Engineer: The binder covers a face of the bacterial cold shock-like protein CspD where aromatic side chains lie across the strands, bordered by charged and polar loops.

The target sequence is MHSGKVKWFNNAKGYGFILSDKSEEDLFAHYSAIQMDGYKTLKAGQEVNFETTPGPKGTHAVNIRPAEAKEQAEAN

The starting binder is SPEEEEAARLYVEIRDFLIEKLGFTPLEAAQFIRAGMKMPPANILALLKELKPMARPFEKREWSEEEYAEGRRELEEVFRENGMAGYIDYIRQ

Predicted starting complex, target first:
């Protein structure tokens, strides 16, 4: 599981980028990889959790969802 | 360098693809490219060609010269910010 922040996302077209907290790389984000009900939207600065998968031309984000208790065990 | 020149050509290709095939405004295309500068542009282009936009009818849009100019200025600034100022002519018509 990975965490990061949405750098930018075009909600009309469903494309954007996430900056991973750990690797500091830009990861391509596609609306089909967003895990939420209804209209799939992201906004700049939104904290997200995601996984990565190798693609034909590199790794991209999958299973993107809003950060929840992204292991807020530290807070408990 | 040859790597930087190829990247510049690819970013211009990405810009054109976003505008012409995916209906982005020129400014949105530049903003997309800015957001993805830490990903190889060849990978970006490949993913754009593989992954279809949200299921909406593609609507042809005509952008004004001012809108195209705004997009060019933004992408020029992206190139300057990322060490590619020497390739700004690739952006200009």
């Amino acid at each position: 599981m990975h965490s990061g922040k949405v750098k930018w996302f075009n909600n009309a077209k469903g494309y954007g980028f996430i900056l991973s907290d750990k690797s500091e790389e830009d990861l391509f984000a596609h609306y089909s990889a967003i895990q939420m009900d209804g209209y799939k939207t992201l906004k700049a600065g939104q904290e997200v959790n995601f996984e990565t998968t190798p693609g034909p031309k590199g790794t991209h984000a999958v299973n993107i969802r809003p950060a929840e208790a992204k292991e807020q065990a530290e807070a408990n | 360098s040859p790597e930087e020149e190829e990247a510049a050509r690819l970013y211009v290709e990405i810009r054109d693809f976003l505008i012409e095939k995916l209906g982005f405004t020129p400014l949105e295309a530049a903003q997309f490219i800015r957001a993805g500068m830490k990903m190889p542009p060849a990978n970006i282009l490949a993913l754009l060609k593989e992954l279809k936009p949200m299921a909406r009818p593609f609507e042809k849009r005509e952008w004004s010269e001012e809108e195209y100019a705004e997009g060019r200025r933004e992408l020029e600034e992206v190139f300057r910010e990322n060490g590619m100022a020497g390739y700004i002519d690739y952006i200009r018509q």

What are the answers based on?

Analyst: The structures and binding effects here all come from computation, not experiment.

Engineer: The first round mutates the binder with Phe32→Met, Lys38→Trp, Leu47→Asp and Met54→Gln. What happens?

Analyst: Phe32 in helix 2 rests on target Trp8, Tyr15, Phe17 and Phe28, and Leu47 in helix 3 on target Phe28 and His60. Loop residues Lys38 and Met54 meet target Asp26 and the Lys13 region, respectively. Predicted affinity is far lower, with no reliable pose. Burying aspartate against aromatic rings is one plausible cost.

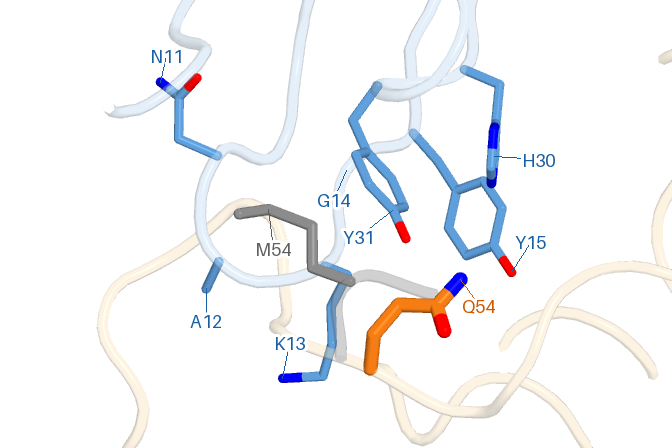
Binder Met54→Gln near target Lys13 and Tyr31, with the old side chain gray, the new one orange and target residues blue. The close-ups each come from a single predicted structure, whose polar contacts are dashed; the description keeps to bonds found in a majority of the models.

Engineer: What about Gly36→Ile with Asn43→Thr?

Analyst: Gly36 in helix 2 grazes target Phe17 and Asp26, while Asn43 in helix 3 hydrogen-bonds to the backbone of target Lys57. The pair is predicted to diminish binding sharply. No dependable complex emerges; isoleucine may not fit where glycine does.

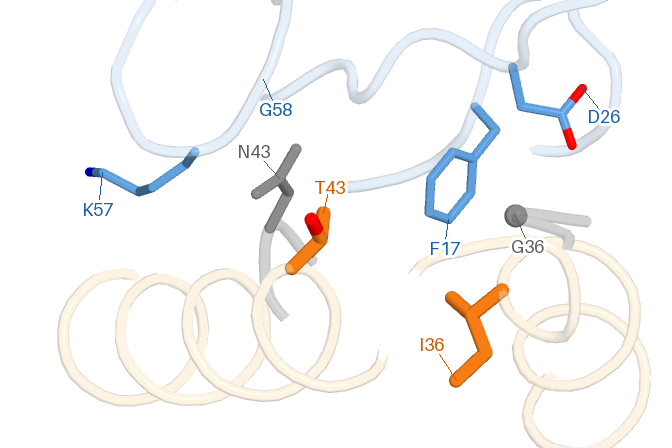
Binder Gly36→Ile and Asn43→Thr with target Phe17, Asp26 and Lys57.

Engineer: And Phe32→Tyr with Glu50→Arg?

Analyst: Phe32 sits among the target's aromatics, whereas Glu50 in helix 3 has no lasting contact. The predicted effect is strongly negative, and the placement is uncertain. The added hydroxyl may lack room or a partner, though the charge reversal could also matter.

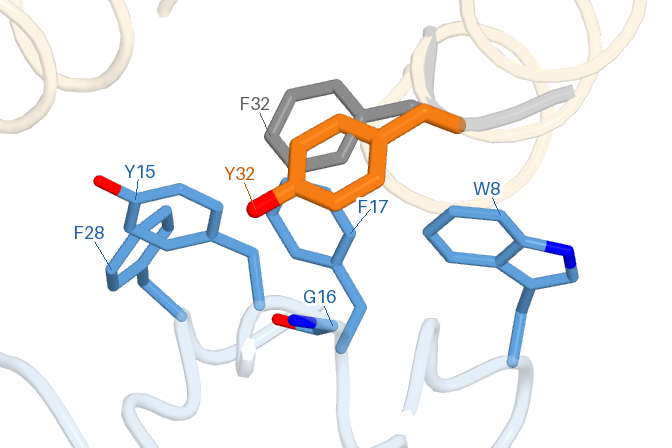
Binder Phe32→Tyr with target Trp8, Tyr15, Phe17 and Phe28.

Engineer: How do Glu28→Tyr, Phe32→Glu, Met37→Pro and Leu48→His fare?

Analyst: Glu28 in helix 2 brushes target Trp8 and Asn10, and loop residue Met37 makes a backbone hydrogen bond with target Asp26. Phe32 and helix 3's Leu48 share target Tyr15 and Phe28. Predicted binding is greatly reduced, without a settled pose. Polar replacements probably suit that greasy patch poorly.

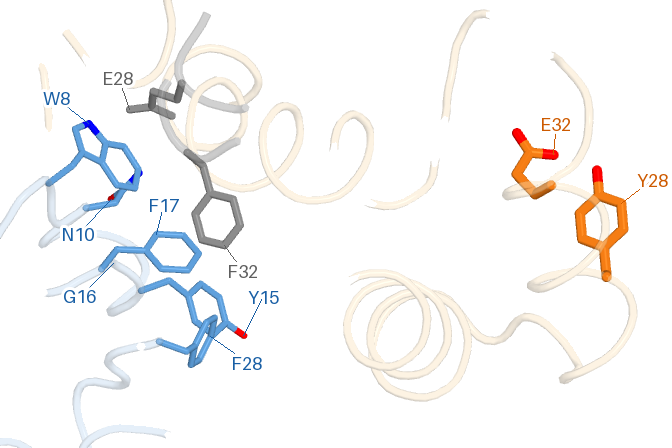
Binder Phe32→Glu and Glu28→Tyr with target Trp8, Asn10 and Tyr15.

Engineer: What comes of Glu4→Arg, Gln31→Glu, Leu51→Phe and Met54→Asp?

Analyst: Glu4 in helix 1 makes no steady contact, and Gln31 in helix 2 lies on target Trp8. Leu51 in helix 3 touches target Tyr15, Phe28 and His30, while Met54 lies along target Ala12, Lys13, Gly14 and Tyr31. Predicted affinity is higher, so this becomes the working design.

Arg4 stays clear of the target and Glu31 keeps Trp8. Phe51 additionally reaches target His60. Asp54 trades methionine's contacts for a backbone hydrogen bond with target Tyr31. Binder Arg56 gains target Asn11 and Lys13, while binder Lys52 loses its bond to target His30. The broader ring at 51 may cover the surface better, but no mutation is isolated.

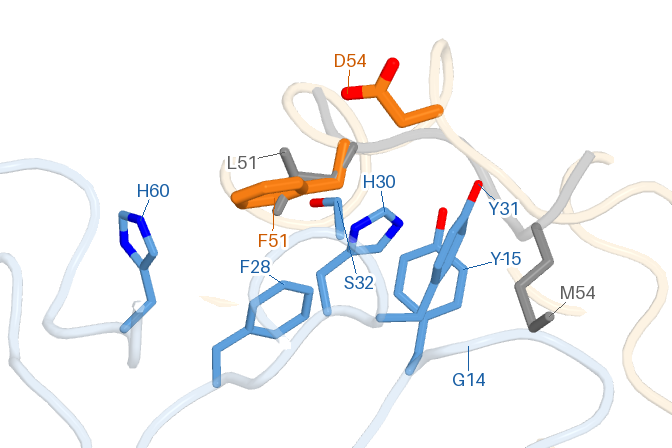
Binder Leu51→Phe and Met54→Asp with target Phe28, His30, Tyr31 and His60.

Engineer: What do Arg56→Trp and Pro57→Trp do in the loop after helix 3?

Analyst: Arg56 hydrogen-bonds to target Tyr39 and the backbones of Asn11 and Lys40, while Pro57 has no regular partner. This is predicted to be very harmful. No convincing pose remains, perhaps because tryptophan cannot reproduce arginine's spread of hydrogen bonds.

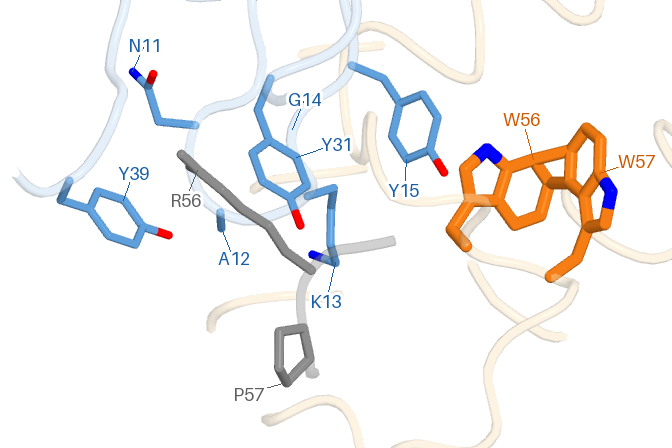
Binder Arg56→Trp and Pro57→Trp with target Asn11, Tyr31 and Tyr39.

Engineer: How about Glu28→Asp, Met37→Leu, Met39→His and Phe51→Thr?

Analyst: Glu28 now hydrogen-bonds to target Asn10 and forms a salt bridge with target Lys13. Met37 skims target Asp26, loop residue Met39 touches target Leu27 and Phe28, and Phe51 covers target Phe28, His30 and His60. Together they are predicted to diminish binding heavily, leaving the pose unresolved. The shorter side chains at 28 and 51 may fall short of their partners.

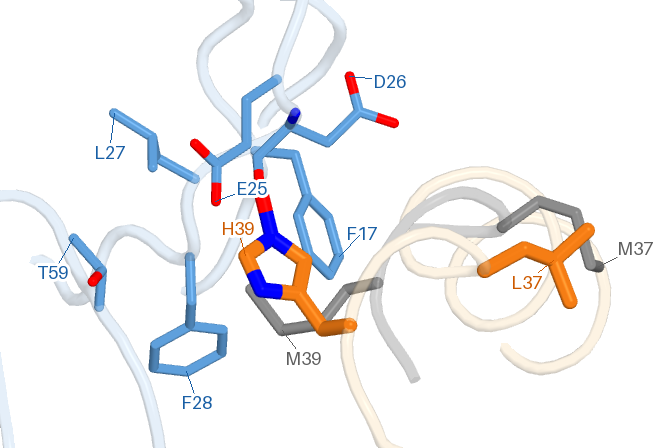
Binder Met39→His and Met37→Leu with target Asp26, Leu27 and Phe28.

Engineer: And Phe32→Trp with Leu47→Lys?

Analyst: Phe32 contacts target Trp8, Tyr15 and Phe17; Leu47 contacts target Phe28, Lys57 and His60. Predicted affinity is much lower, and the docking is unreliable. Tryptophan could be too large, and lysine brings charge onto a ring beside another lysine.

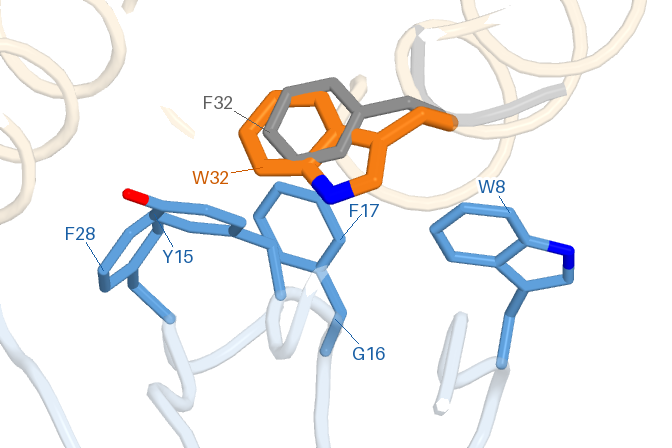
Binder Phe32→Trp with target Trp8, Tyr15 and Phe17.

Engineer: What follows from Ala35→Gly, Met39→Ile, Leu48→Ile and Phe58→Glu?

Analyst: Ala35 in helix 2 nestles against target Trp8 and Phe17, with a backbone hydrogen bond to target Lys7. Met39 and Leu48 both touch target Phe28, and loop residue Phe58 only grazes target Lys13. The predicted effect is severely negative, with no trustworthy pose. Glycine may loosen the helix, and isoleucine's branching may disturb the packing.

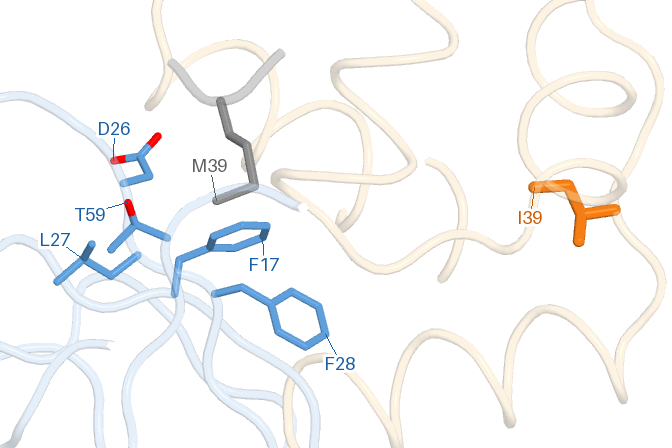
Binder Met39→Ile with target Leu27 and Phe28.

Engineer: What about Ala35→Tyr, Leu47→Ala, Leu48→Glu and Pro57→Ala?

Analyst: Ala35 and the leucines sit on the target's aromatic face, while Pro57 has no steady partner. Predicted binding is drastically reduced. The complex is poorly defined; tyrosine probably crowds a tight spot while replacing the leucines removes nonpolar cover.

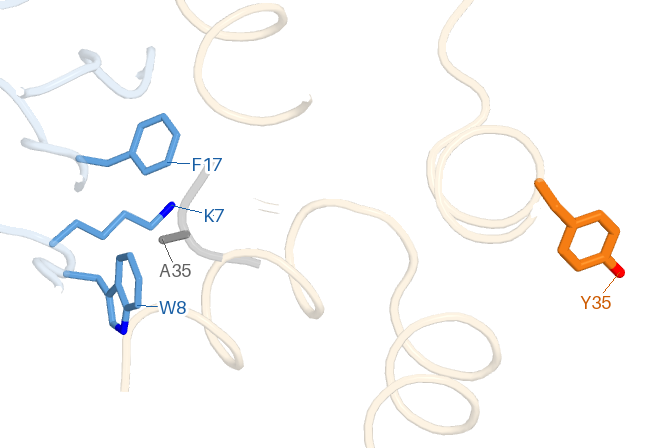
Binder Ala35→Tyr with target Lys7, Trp8 and Phe17.

Engineer: How does Leu47→Glu with Asp54→Glu turn out?

Analyst: Leu47 lies against target Phe28, Lys57 and His60, and Asp54 has its backbone hydrogen bond with target Tyr31. The pair is predicted to be highly harmful. Glu47 still touches Phe28 and even hydrogen-bonds to His60, but Glu54 has no steady contact, and binder Met39 loses target Leu27. A new hydrogen bond may not repay the cost of partly burying a charge.

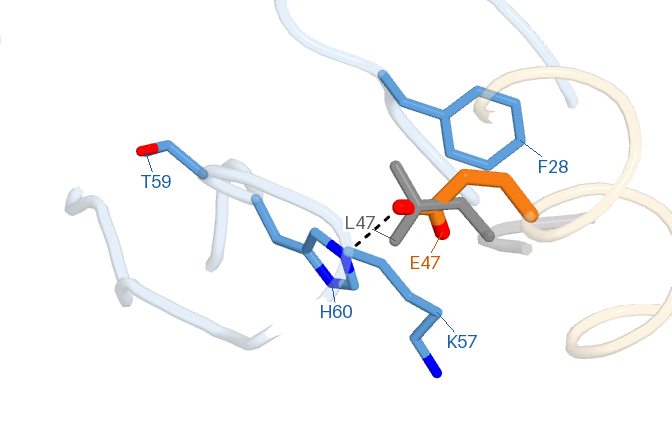
Binder Leu47→Glu with target Phe28, Lys57 and His60.

Engineer: And Lys38→Asn with Met39→His?

Analyst: Lys38 leans on target Asp26 and makes a backbone hydrogen bond with it, while Met39 touches target Leu27 and Phe28. These mutations are predicted to boost binding, and both join the working design.

Asn38 adds a backbone-to-backbone bond with Asp26. His39 exchanges its nonpolar partners for hydrogen bonds to target Glu25 and the Asp26 backbone, though binder Arg56 loses some contacts. Polar groups plausibly suit this acidic loop. Histidine also appears in round seven, so its companions evidently matter.

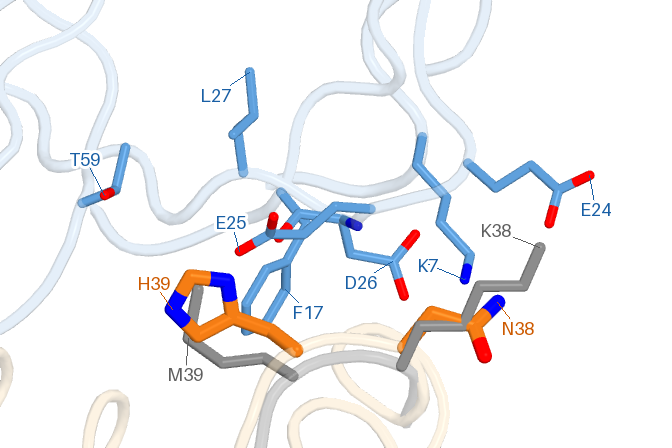
Binder Met39→His and Lys38→Asn with target Glu25, Asp26 and Leu27.

Engineer: What if His39→Met and Asp54→Met restore the starting residues?

Analyst: His39 bonds to target Glu25 and Asp26, and Asp54 to target Tyr31. Predicted affinity is lower. Met39 packs against target Asp26, Leu27 and Phe28, and Met54 against Tyr31, without those hydrogen bonds. Some contacts with target Tyr15 and His30 return, but binder Gly23, Glu28 and Asn38 each lose a bond. The polar links at the rim seem worth more than the regained contacts.

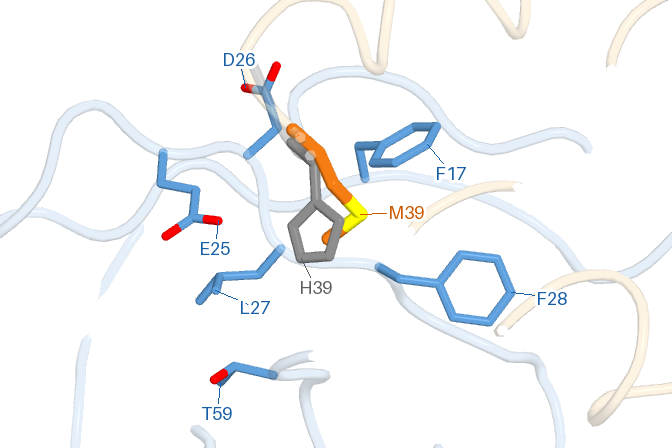
Binder His39→Met with target Glu25, Asp26, Leu27 and Phe28.

Engineer: How do Phe32→Met, Asn38→Trp, His39→Arg and Phe51→Val compare?

Analyst: Both phenylalanines cover target rings, and Asn38 and His39 hold the target's acidic loop. The predicted effect is deeply negative, and no clear pose forms. Losing both aromatic side chains is a likely contributor.

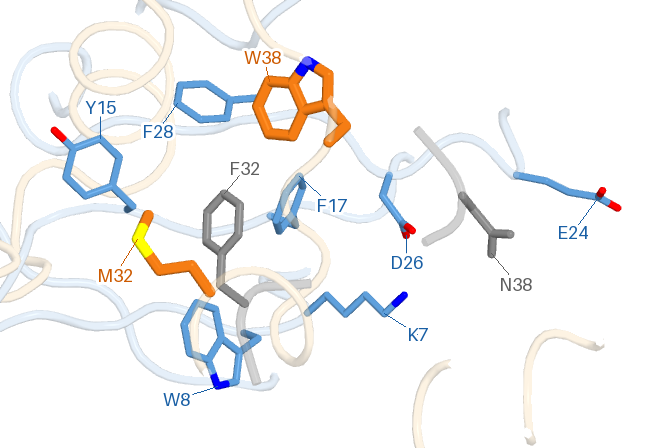
Binder Phe32→Met and Asn38→Trp with target Trp8, Phe17 and Asp26.

Engineer: What about Phe24→Tyr with Ala46→Leu?

Analyst: Loop residue Phe24 rests on target Lys13 and Tyr15, and Ala46 in helix 3 on target Lys57. Predicted binding is much reduced, with the placement in doubt. Either larger side chain might crowd its neighbors, but the contacts don't say which.

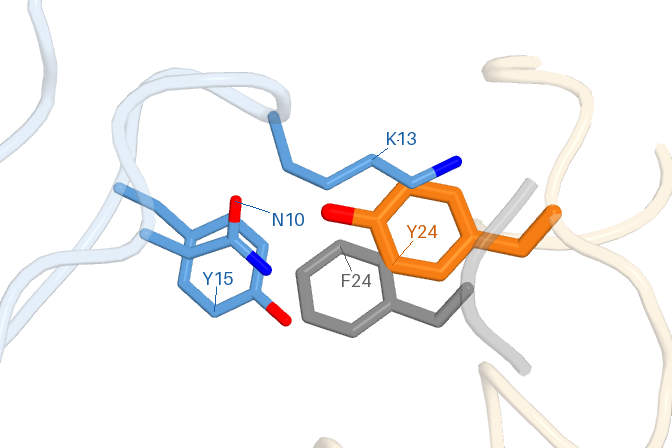
Binder Phe24→Tyr with target Asn10, Lys13 and Tyr15.

Engineer: And Phe24→Leu, Ala35→Leu, Ala46→Gly and Arg56→Leu?

Analyst: Phe24 touches target Lys13 and Tyr15, Ala35 target Trp8 and Phe17, and Ala46 target Lys57. Arg56 bonds to the backbones of target Asn11 and Lys40. The set is predicted to be very harmful, and yields no credible pose. Leucine may be too bulky at 35, and its side chain cannot hydrogen-bond at 56.

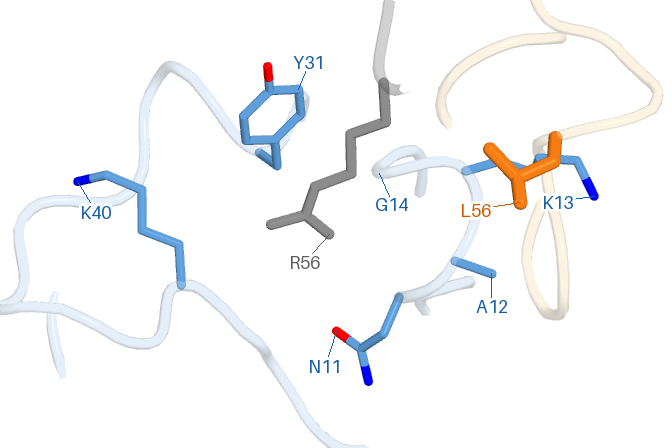
Binder Arg56→Leu with target Asn11, Tyr31 and Lys40.

Engineer: Which design comes out best overall?

Analyst: The one from round twelve, carrying Glu4→Arg, Gln31→Glu, Lys38→Asn, Met39→His, Leu51→Phe and Met54→Asp. Its predicted affinity is far higher than the starting binder's, and its modelled interface is confident.

Its sequence is SPEREEAARLYVEIRDFLIEKLGFTPLEAAEFIRAGMNHPPANILALLKEFKPDARPFEKREWSEEEYAEGRRELEEVFRENGMAGYIDYIRQ

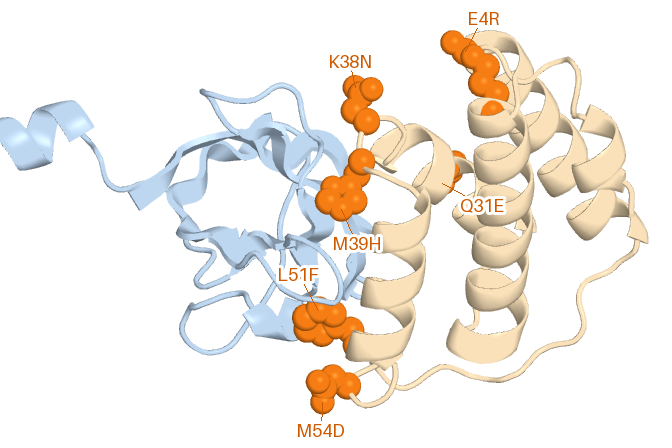
The final complex, with the target pale blue, the binder pale orange and side chains that differ from the start as orange spheres.

Engineer: So what does this target want from a binder?

Analyst: The predictions favor a close-fitting nonpolar center. Binder Phe24, Phe32, Ile44, Leu47, Leu48 and Phe51 cover the target's aromatic face, with small Ala35 tucked against target Trp8 and Phe17.

At the rim they favor polar partners: binder Asn38 and His39 for target Glu25 and Asp26, binder Glu28 for target Asn10 and Lys13, and binder Asp54 and Arg56 near target Tyr31.

They disfavor charge at binder positions 47 and 48, replacing Phe32, shrinking Phe51, and adding bulk at 35, 36 or 46. Because every round combines mutations, these preferences for individual positions remain inferences.